The site on this DUF2293 domain-containing protein from Hyphomicrobiales poses a mixed chemical problem. Its helices present aromatic and aliphatic side chains among polar and charged ones, so a nanobody must cover greasy surface without leaving buried polar groups unpaired. All structures and binding effects described here are computed predictions, not measurements.

Target sequence: MARFSARAIEKHIRKKHPGCPDHAIAFFVKEMVDRDWSDATLGKAVGITMQTTLRHTTTDYDQLLLVGVERKEALRRVQPKIDAYLGSWKTQPRQPLDEEPLKATENT

Starting nanobody: QLQLVESGGGLVQAGGSLRLSCTASGSAYYMGWFRQGPGKEREFVAVISTSGGSTYYVDSVKGRFTISRDNAKNTLYLQMNSLKSEDTAVYYCAAIENIFLPEVYWGKGTRVTVSS

The two are predicted to dock like this:
């Protein structure tokens, strides 16, 4: 059974996605720590988790499938929105006035 | 823009109770309470998630404060029991509408004064 620690996941996300909000990092860490990631690198596991999570929670992907849009076309239609979220995380260093108090939402 | 309005603050004697309310203009993924005492930095008090009903508290209020929410009314509550002078602060409602975006929305605060 291959598992990644919360600290390793967080460190990876902060390095590769420096603009990712702290509360989003906490969400992804929670999604990943109790899963078996056999044969996946940490980077691949994070990438899969981010793509899958954003697709199902922030886009119309599931609704498009339900109304009969082909899977390849549905993926194509929703990817720009996923890319916009990921892009917003690439270029922004954390602001000096980060709202540290909401980091506590990570562990309940 | 998500708007948050707190109410329920006031003057209360030590050992007493207050219930704070915060009404949001729309739904939010996380809602919570923070406080800022005189001359102090703003500190976390409690948070509640919409999904799963999970709650978390700072150690100094555990067993005395209870966070809850009514999603039908978009309202967050903080029941504060066994109040102490160190609980004196301006209490702020906070919310995260979309967890994948950096925006955190804040209310203007409601003042709680605990007298000896």
């Amino acid at each position: 059974m291959a598992r990644f620690s919360a600290r390793a996941i967080e460190k990876h996300i902060r390095k590769k996605h420096p603009g990712c909000p702290d509360h989003a990092i906490a969400f992804f860490v929670k999604e990943m720590v109790d899963r078996d990631w056999s044969d996946a690198t940490l980077g691949k596991a994070v990438g899969i988790t981010m793509q899958t999570t954003l697709r199902h929670t922030t886009t119309d992907y599931d609704q498009l499938l339900l109304v009969g849009v082909e899977r390849k076309e549905a993926l194509r239609r929703v990817q720009p929105k996923i890319d916009a979220y990921l892009g917003s995380w690439k270029t922004q260093p954390r602001q000096p006035l980060d709202e540290e108090p909401l980091k506590a939402t990570e562990n309940t | 823009q998500l708007q948050l309005v707190e109410s329920g603050g006031g003057l209360v004697q030590a050992g007493g109770s207050l219930r704070l309310s915060c009404t949001a203009s729309g739904s939010a993924y996380y809602m919570g309470w923070f406080r800022q005492g005189p001359g102090k930095e703003r500190e976390f008090v409690a948070v509640i998630s919409t999904s799963g009903g999970s709650t978390y508290y700072v150690d100094s209020v555990k067993g005395r404060f209870t966070i809850s929410r009514d999603n039908a009314k978009n309202t967050l509550y903080l029941q504060m029991n066994s109040l102490k002078s160190e609980d004196t602060a301006v209490y702020y409602c906070a919310a995260i509408e979309n967890i994948f975006l950096p925006e955190v929305y804040w209310g203007k605060g409601t003042r709680v004064t605990v007298s000896s």

Numbering is sequential along each chain, not by an antibody scheme. The starting nanobody, the first working design, engages through its CDR3 loop. Its I96 and I99 rest against target H23, which also hydrogen-bonds to the binder backbone at I99 and L101. Binder N98 and L101 meet target Y85, P102 meets target P21, and F100 sits in a largely hydrophobic pocket.

## Round 1: CDR1 and CDR2

Y29D, S54R and Y56H together are predicted to be harmful. Binder Y29 only grazes target F27, and binder S54 and Y56 have no steady partners, yet the variant cannot be placed reliably. The contacts do not explain the loss.

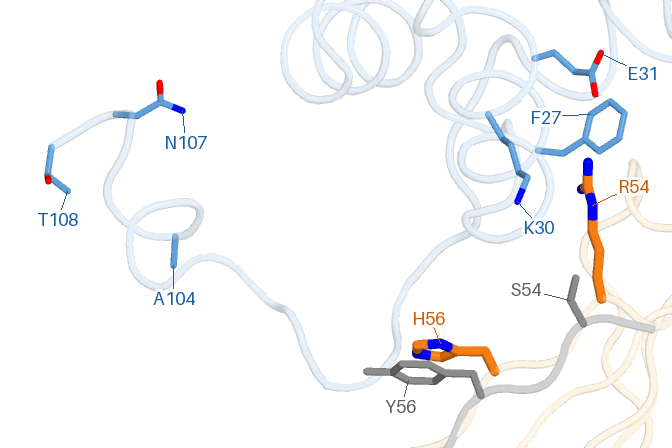
S54R and Y56H are shown with old side chains in gray, new ones in orange, and target residues including F27, K30 and E31 in blue. Each close-up shows one of several predicted models, with close polar atoms joined by dashes; the text follows the consensus of the predictions, so the two can differ.

## Round 2: Position 47

V47T is expected to hurt badly. Binder V47, where CDR2 begins, makes no lasting target contact, but with threonine the binding mode becomes uncertain. Replacing a methyl with a hydroxyl may disturb the nanobody's own packing.

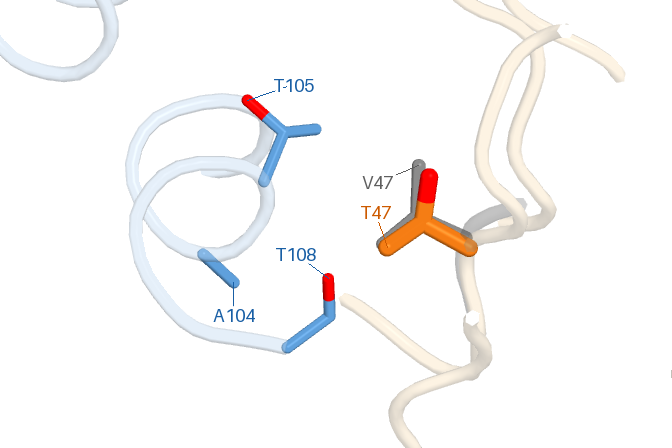
V47T is laid onto the working design's pose, with target A104, T105 and T108.

## Round 3: Positions 30, 56 and 98

Combining Y30H, Y56R and N98D is expected to hurt. Of these binder residues only N98 has a steady contact, its hydrogen bond to target Y85, and the variant finds no dependable placement. Aspartate could be costly to bury there, though any of the swaps may be responsible.

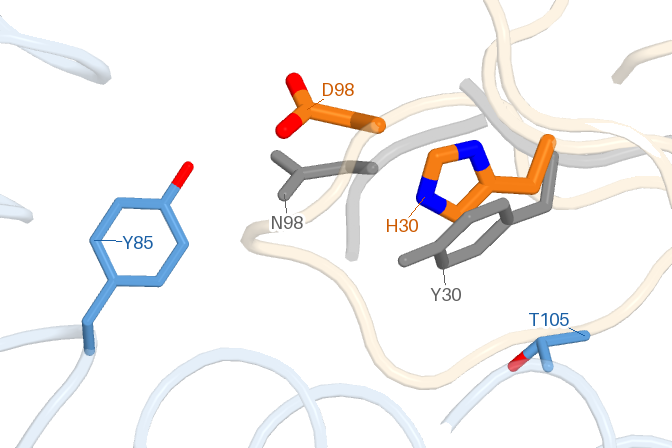
Y30H and N98D are overlaid on the working design's pose, with target Y85 and T105.

## Round 4: Position 30

Y30L is predicted to be very harmful. This CDR1 tyrosine has no stable hold on the target, yet leucine leaves the complex ill defined. The ring may support neighbouring binder loops.

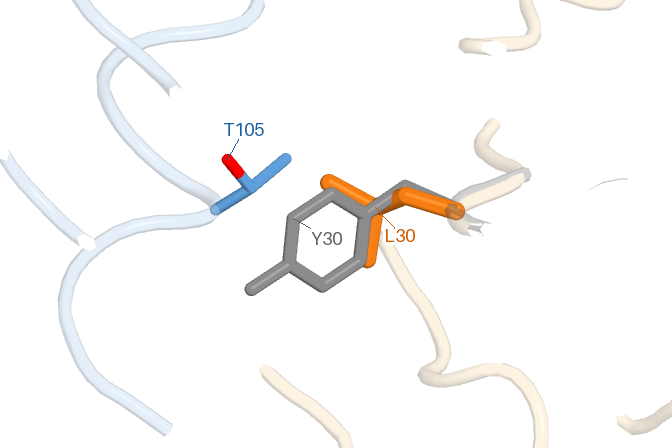
Y30L appears in the working design's pose, with target T105.

## Round 5: Positions 96, 99 and 104

I96L, I99R and V104I are expected to hurt severely. Both original isoleucines lie against target H23, binder I99 also covers target F27, and binder V104 brushes target H23 and E99. No convincing complex remains. Charged arginine may suit the aromatic surface poorly, but its effect is not isolated.

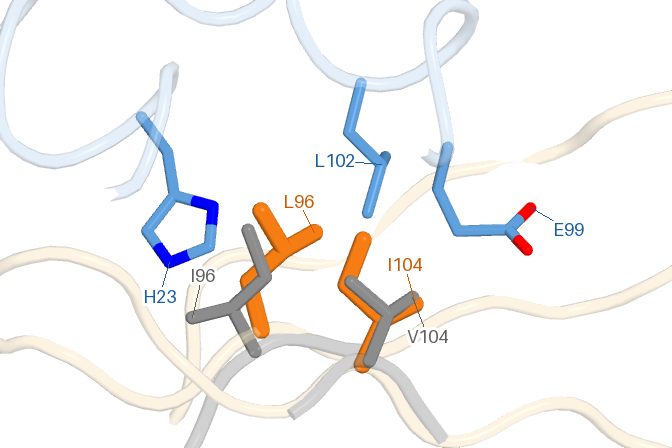
V104I and I96L are mapped onto the working design's pose, with target H23, E99 and L102.

## Round 6: Positions 47, 96 and 101

As a set, V47H, I96L and L101I are predicted to be very harmful. Binder I96 and L101 normally meet target H23 and Y85, while the variant's contacts are uncertain. Both CDR3 swaps move a side-chain branch, and V47H adds a polar ring, so the blame cannot be assigned.

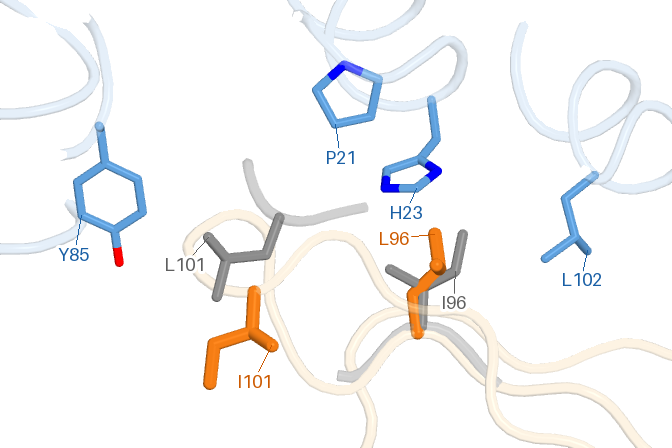
L101I and I96L are laid onto the working design's pose, with target P21, H23 and Y85.

## Round 7: Position 100

F100N is expected to hurt greatly. Binder F100 nestles among target F27, F28, T53, L54, T58, Y85 and W89, and its backbone hydrogen-bonds to that tryptophan. Small, polar asparagine gives no reliable fit, probably because it cannot fill this pocket.

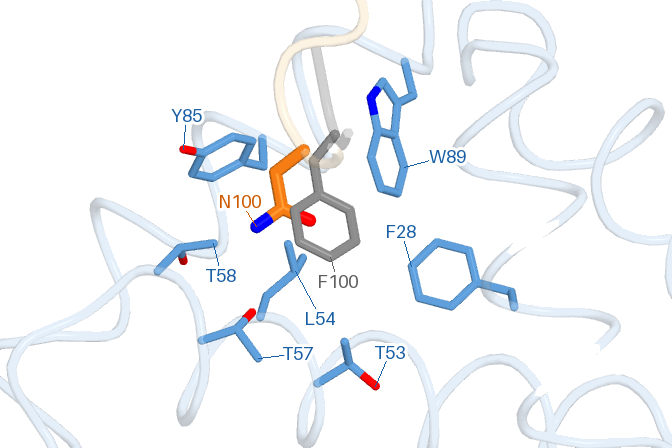
F100N is overlaid on the working design's pose, with target F28, L54, Y85 and W89.

## Round 8: Position 96

On its own, I96L is predicted to be highly harmful. Isoleucine leans on target H23, whereas its isomer yields no settled complex, suggesting that shape matters beyond hydrophobicity. This swap may have contributed to the losses in rounds 5 and 6.

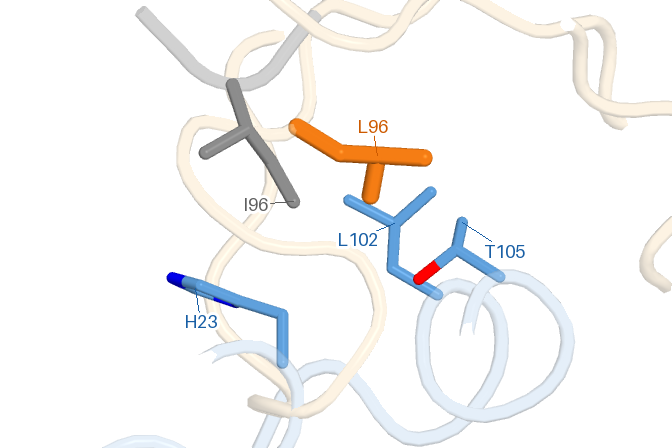
I96L appears in the working design's pose, with target H23, L102 and T105.

## Round 9: Positions 99, 100 and 102

I99L, F100Y and P102S are expected to hurt badly. They alter the residues facing target H23 and F27, the pocket, and target P21, respectively, and the variant has no trustworthy placement. A tyrosine hydroxyl crowding the pocket is one possible cause.

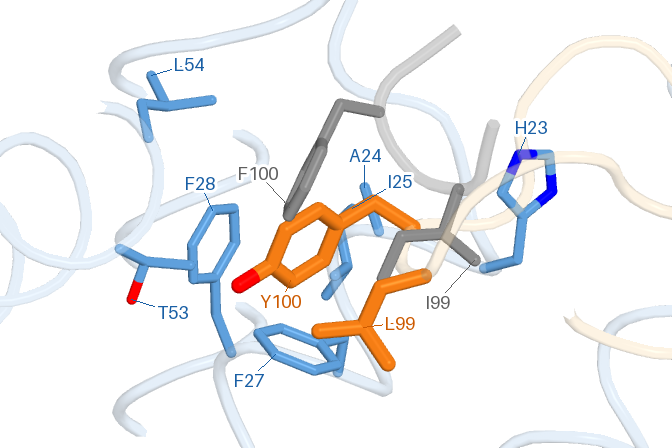
F100Y and I99L are mapped onto the working design's pose, with target H23, F27, F28 and L54.

## Round 10: Position 99

On its own, I99L is expected to help greatly, and it enters the working design. Like isoleucine, leucine lies against target H23 and F27 and makes a backbone hydrogen bond to the histidine, but the nanobody shifts on the target. Branching farther from the backbone may allow a better fit. The loss in round 9 therefore points to F100Y, P102S or the combination.

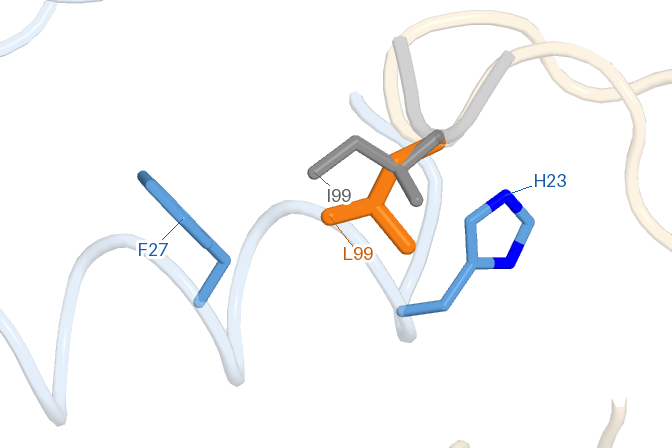
I99L is shown with target H23 and F27.

## Round 11: One swap in each CDR

A28S, G52S and E97P are predicted to be very helpful, and all are carried forward alongside L99. None of these positions holds a target contact before or after. The nanobody shifts again, and its P102 loses firm contact with target P21. Proline may stiffen CDR3 in a useful shape, but no single swap can take the credit.

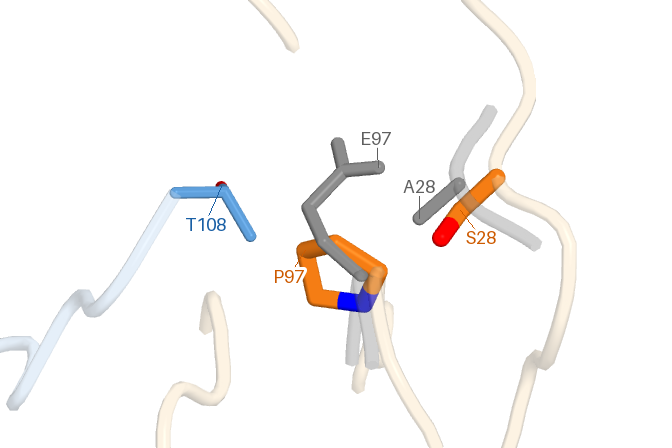
E97P and A28S are shown with target T108.

## Round 12: Positions 55, 100 and 103

Against this new working design, T55D, F100I and E103Y are expected to hurt severely. Beforehand, binder T55 makes a backbone hydrogen bond to target K30, F100 fills the pocket, and binder E103 skims target T108. Afterward the arrangement is uncertain, plausibly because isoleucine cannot replace a broad, flat ring, though the other swaps may contribute.

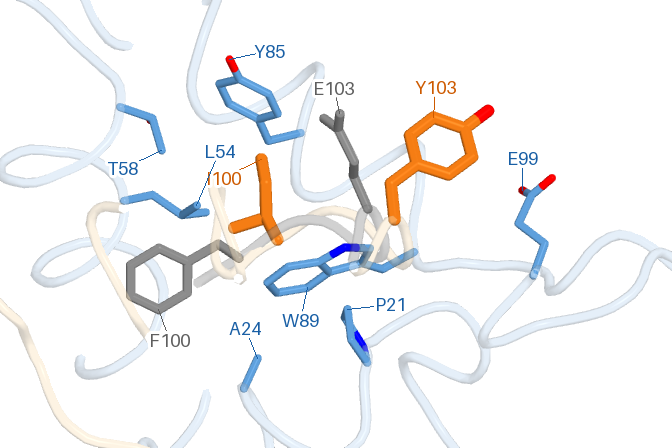
F100I and E103Y are shown with target L54, T58, Y85 and W89.

## Round 13: Position 100

F100H is predicted to be very harmful. The extensive pocket contacts of phenylalanine give way to a poorly defined complex. Histidine is aromatic but smaller and more polar, so a ring alone appears insufficient.

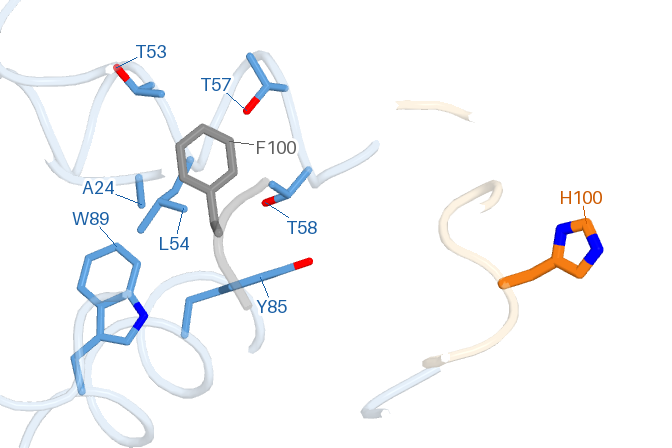
F100H is laid onto the working design's pose, with target T53, L54, Y85 and W89.

## Round 14: Position 99

L99T is expected to hurt a great deal. Leucine covers target H23 and F27, while the threonine variant cannot be positioned with confidence. Threonine is shorter, polar and branched next to the backbone, so it probably covers those rings poorly.

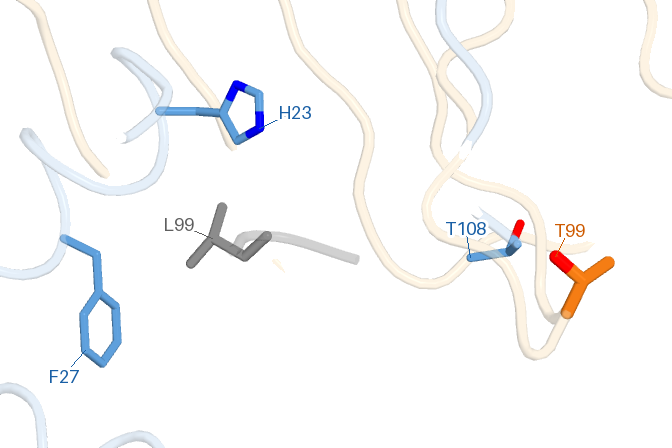
L99T is overlaid on the working design's pose, with target H23 and F27.

## Round 15: Positions 99, 104 and 105

Together, L99V, V104R and Y105H are predicted to be highly harmful. Binder V104 only grazes target H23 and binder Y105 has no regular partner, leaving L99 as the main contact changed. No reliable complex emerges. Valine's short reach would fit the pattern at position 99, although the other swaps cloud the comparison.

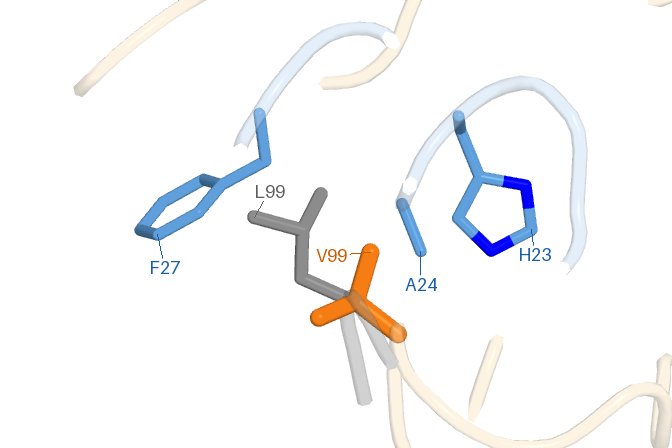
L99V is shown with target H23, A24 and F27.

## Round 16: Positions 97, 102 and 103

P97F, P102S and E103Y are expected to hurt badly. Binder P97 has no steady contact, P102 brushes target P21 and H23, and binder E103 skims target T108. Such light contacts hardly explain the variant's uncertain placement, but removing both prolines may loosen CDR3.

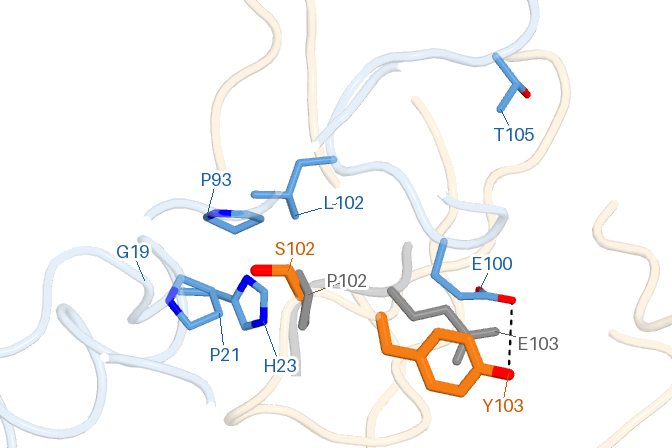
P102S and E103Y are shown with target G19, P21 and H23.

## Round 17: Positions 100, 103 and 105

The combination of F100K, E103N and Y105K is predicted to be very harmful. Of the replaced binder residues, only F100 engages the target substantially, and the variant lacks a credible binding mode. Burying lysine's charge in the pocket is the likeliest problem, though it is not tested alone.

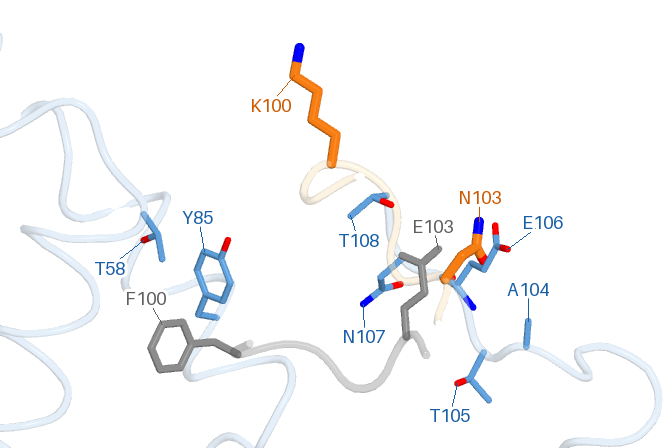
F100K and E103N appear in the working design's pose, with target T58, Y85 and T108.

## Round 18: Positions 56, 99 and 102

Y56F, L99H and P102F are expected to hurt severely. Binder Y56, unengaged at the start, now lies against target A26, F27 and K30. Binder L99 covers target H23 and F27, and P102 makes only glancing contact. The variant's interface is unresolved, and the lost hydroxyl, the polar histidine or the bulky replacement for proline could each contribute.

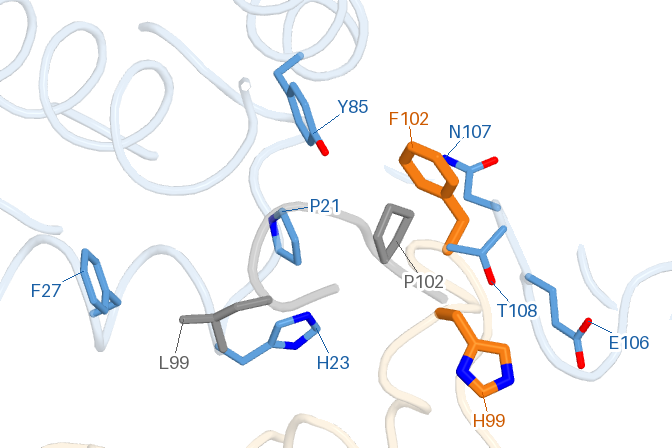
P102F and L99H are mapped onto the working design's pose, with target P21, H23 and F27.

## What the target wants

The best design overall comes from round 11. It carries A28S, G52S, E97P and I99L, is predicted to bind far better than the start, and has a confidently modelled interface.

Final sequence: QLQLVESGGGLVQAGGSLRLSCTASGSSYYMGWFRQGPGKEREFVAVISTSSGSTYYVDSVKGRFTISRDNAKNTLYLQMNSLKSEDTAVYYCAAIPNLFLPEVYWGKGTRVTVSS

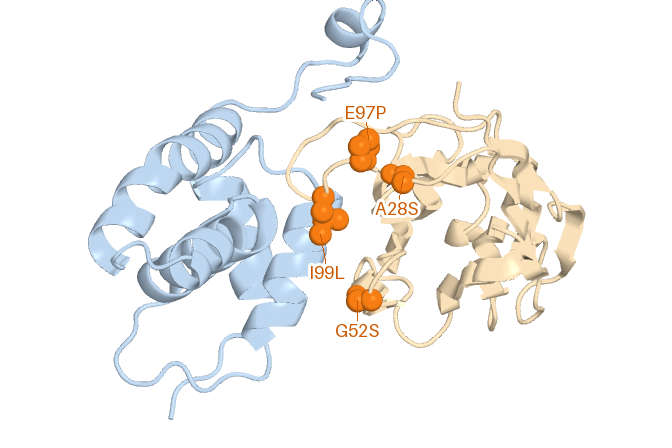
The final complex shows the target in pale blue and the binder in pale orange, with side chains changed from the start as orange spheres.

The predictions favor a precisely shaped, hydrophobic CDR3: phenylalanine at binder position 100 for the pocket, leucine at 99 against target H23 and F27, and isoleucine at 96 against target H23. The favored loop also offers backbone hydrogen bonds to target H23 and W89, while its N98 and L101 engage target Y85. Binder S28, S52 and P97 are favored as a group.

Outside CDR3, binder F44 meets target D22, H23 and A26, and binder T55 and Y56 engage the helix around target K30. Binder D59 lies near the like-charged target E10, a possible repulsion that remains untested.

The predictions argue against smaller polar residues at binder positions 99 and 100, against leucine at 96, and against assuming that residues without steady contacts, such as binder Y30 and V47, are free to change. They favor choosing between isomers position by position, since the same isoleucine-to-leucine swap is expected to help greatly at 99 and hurt greatly at 96.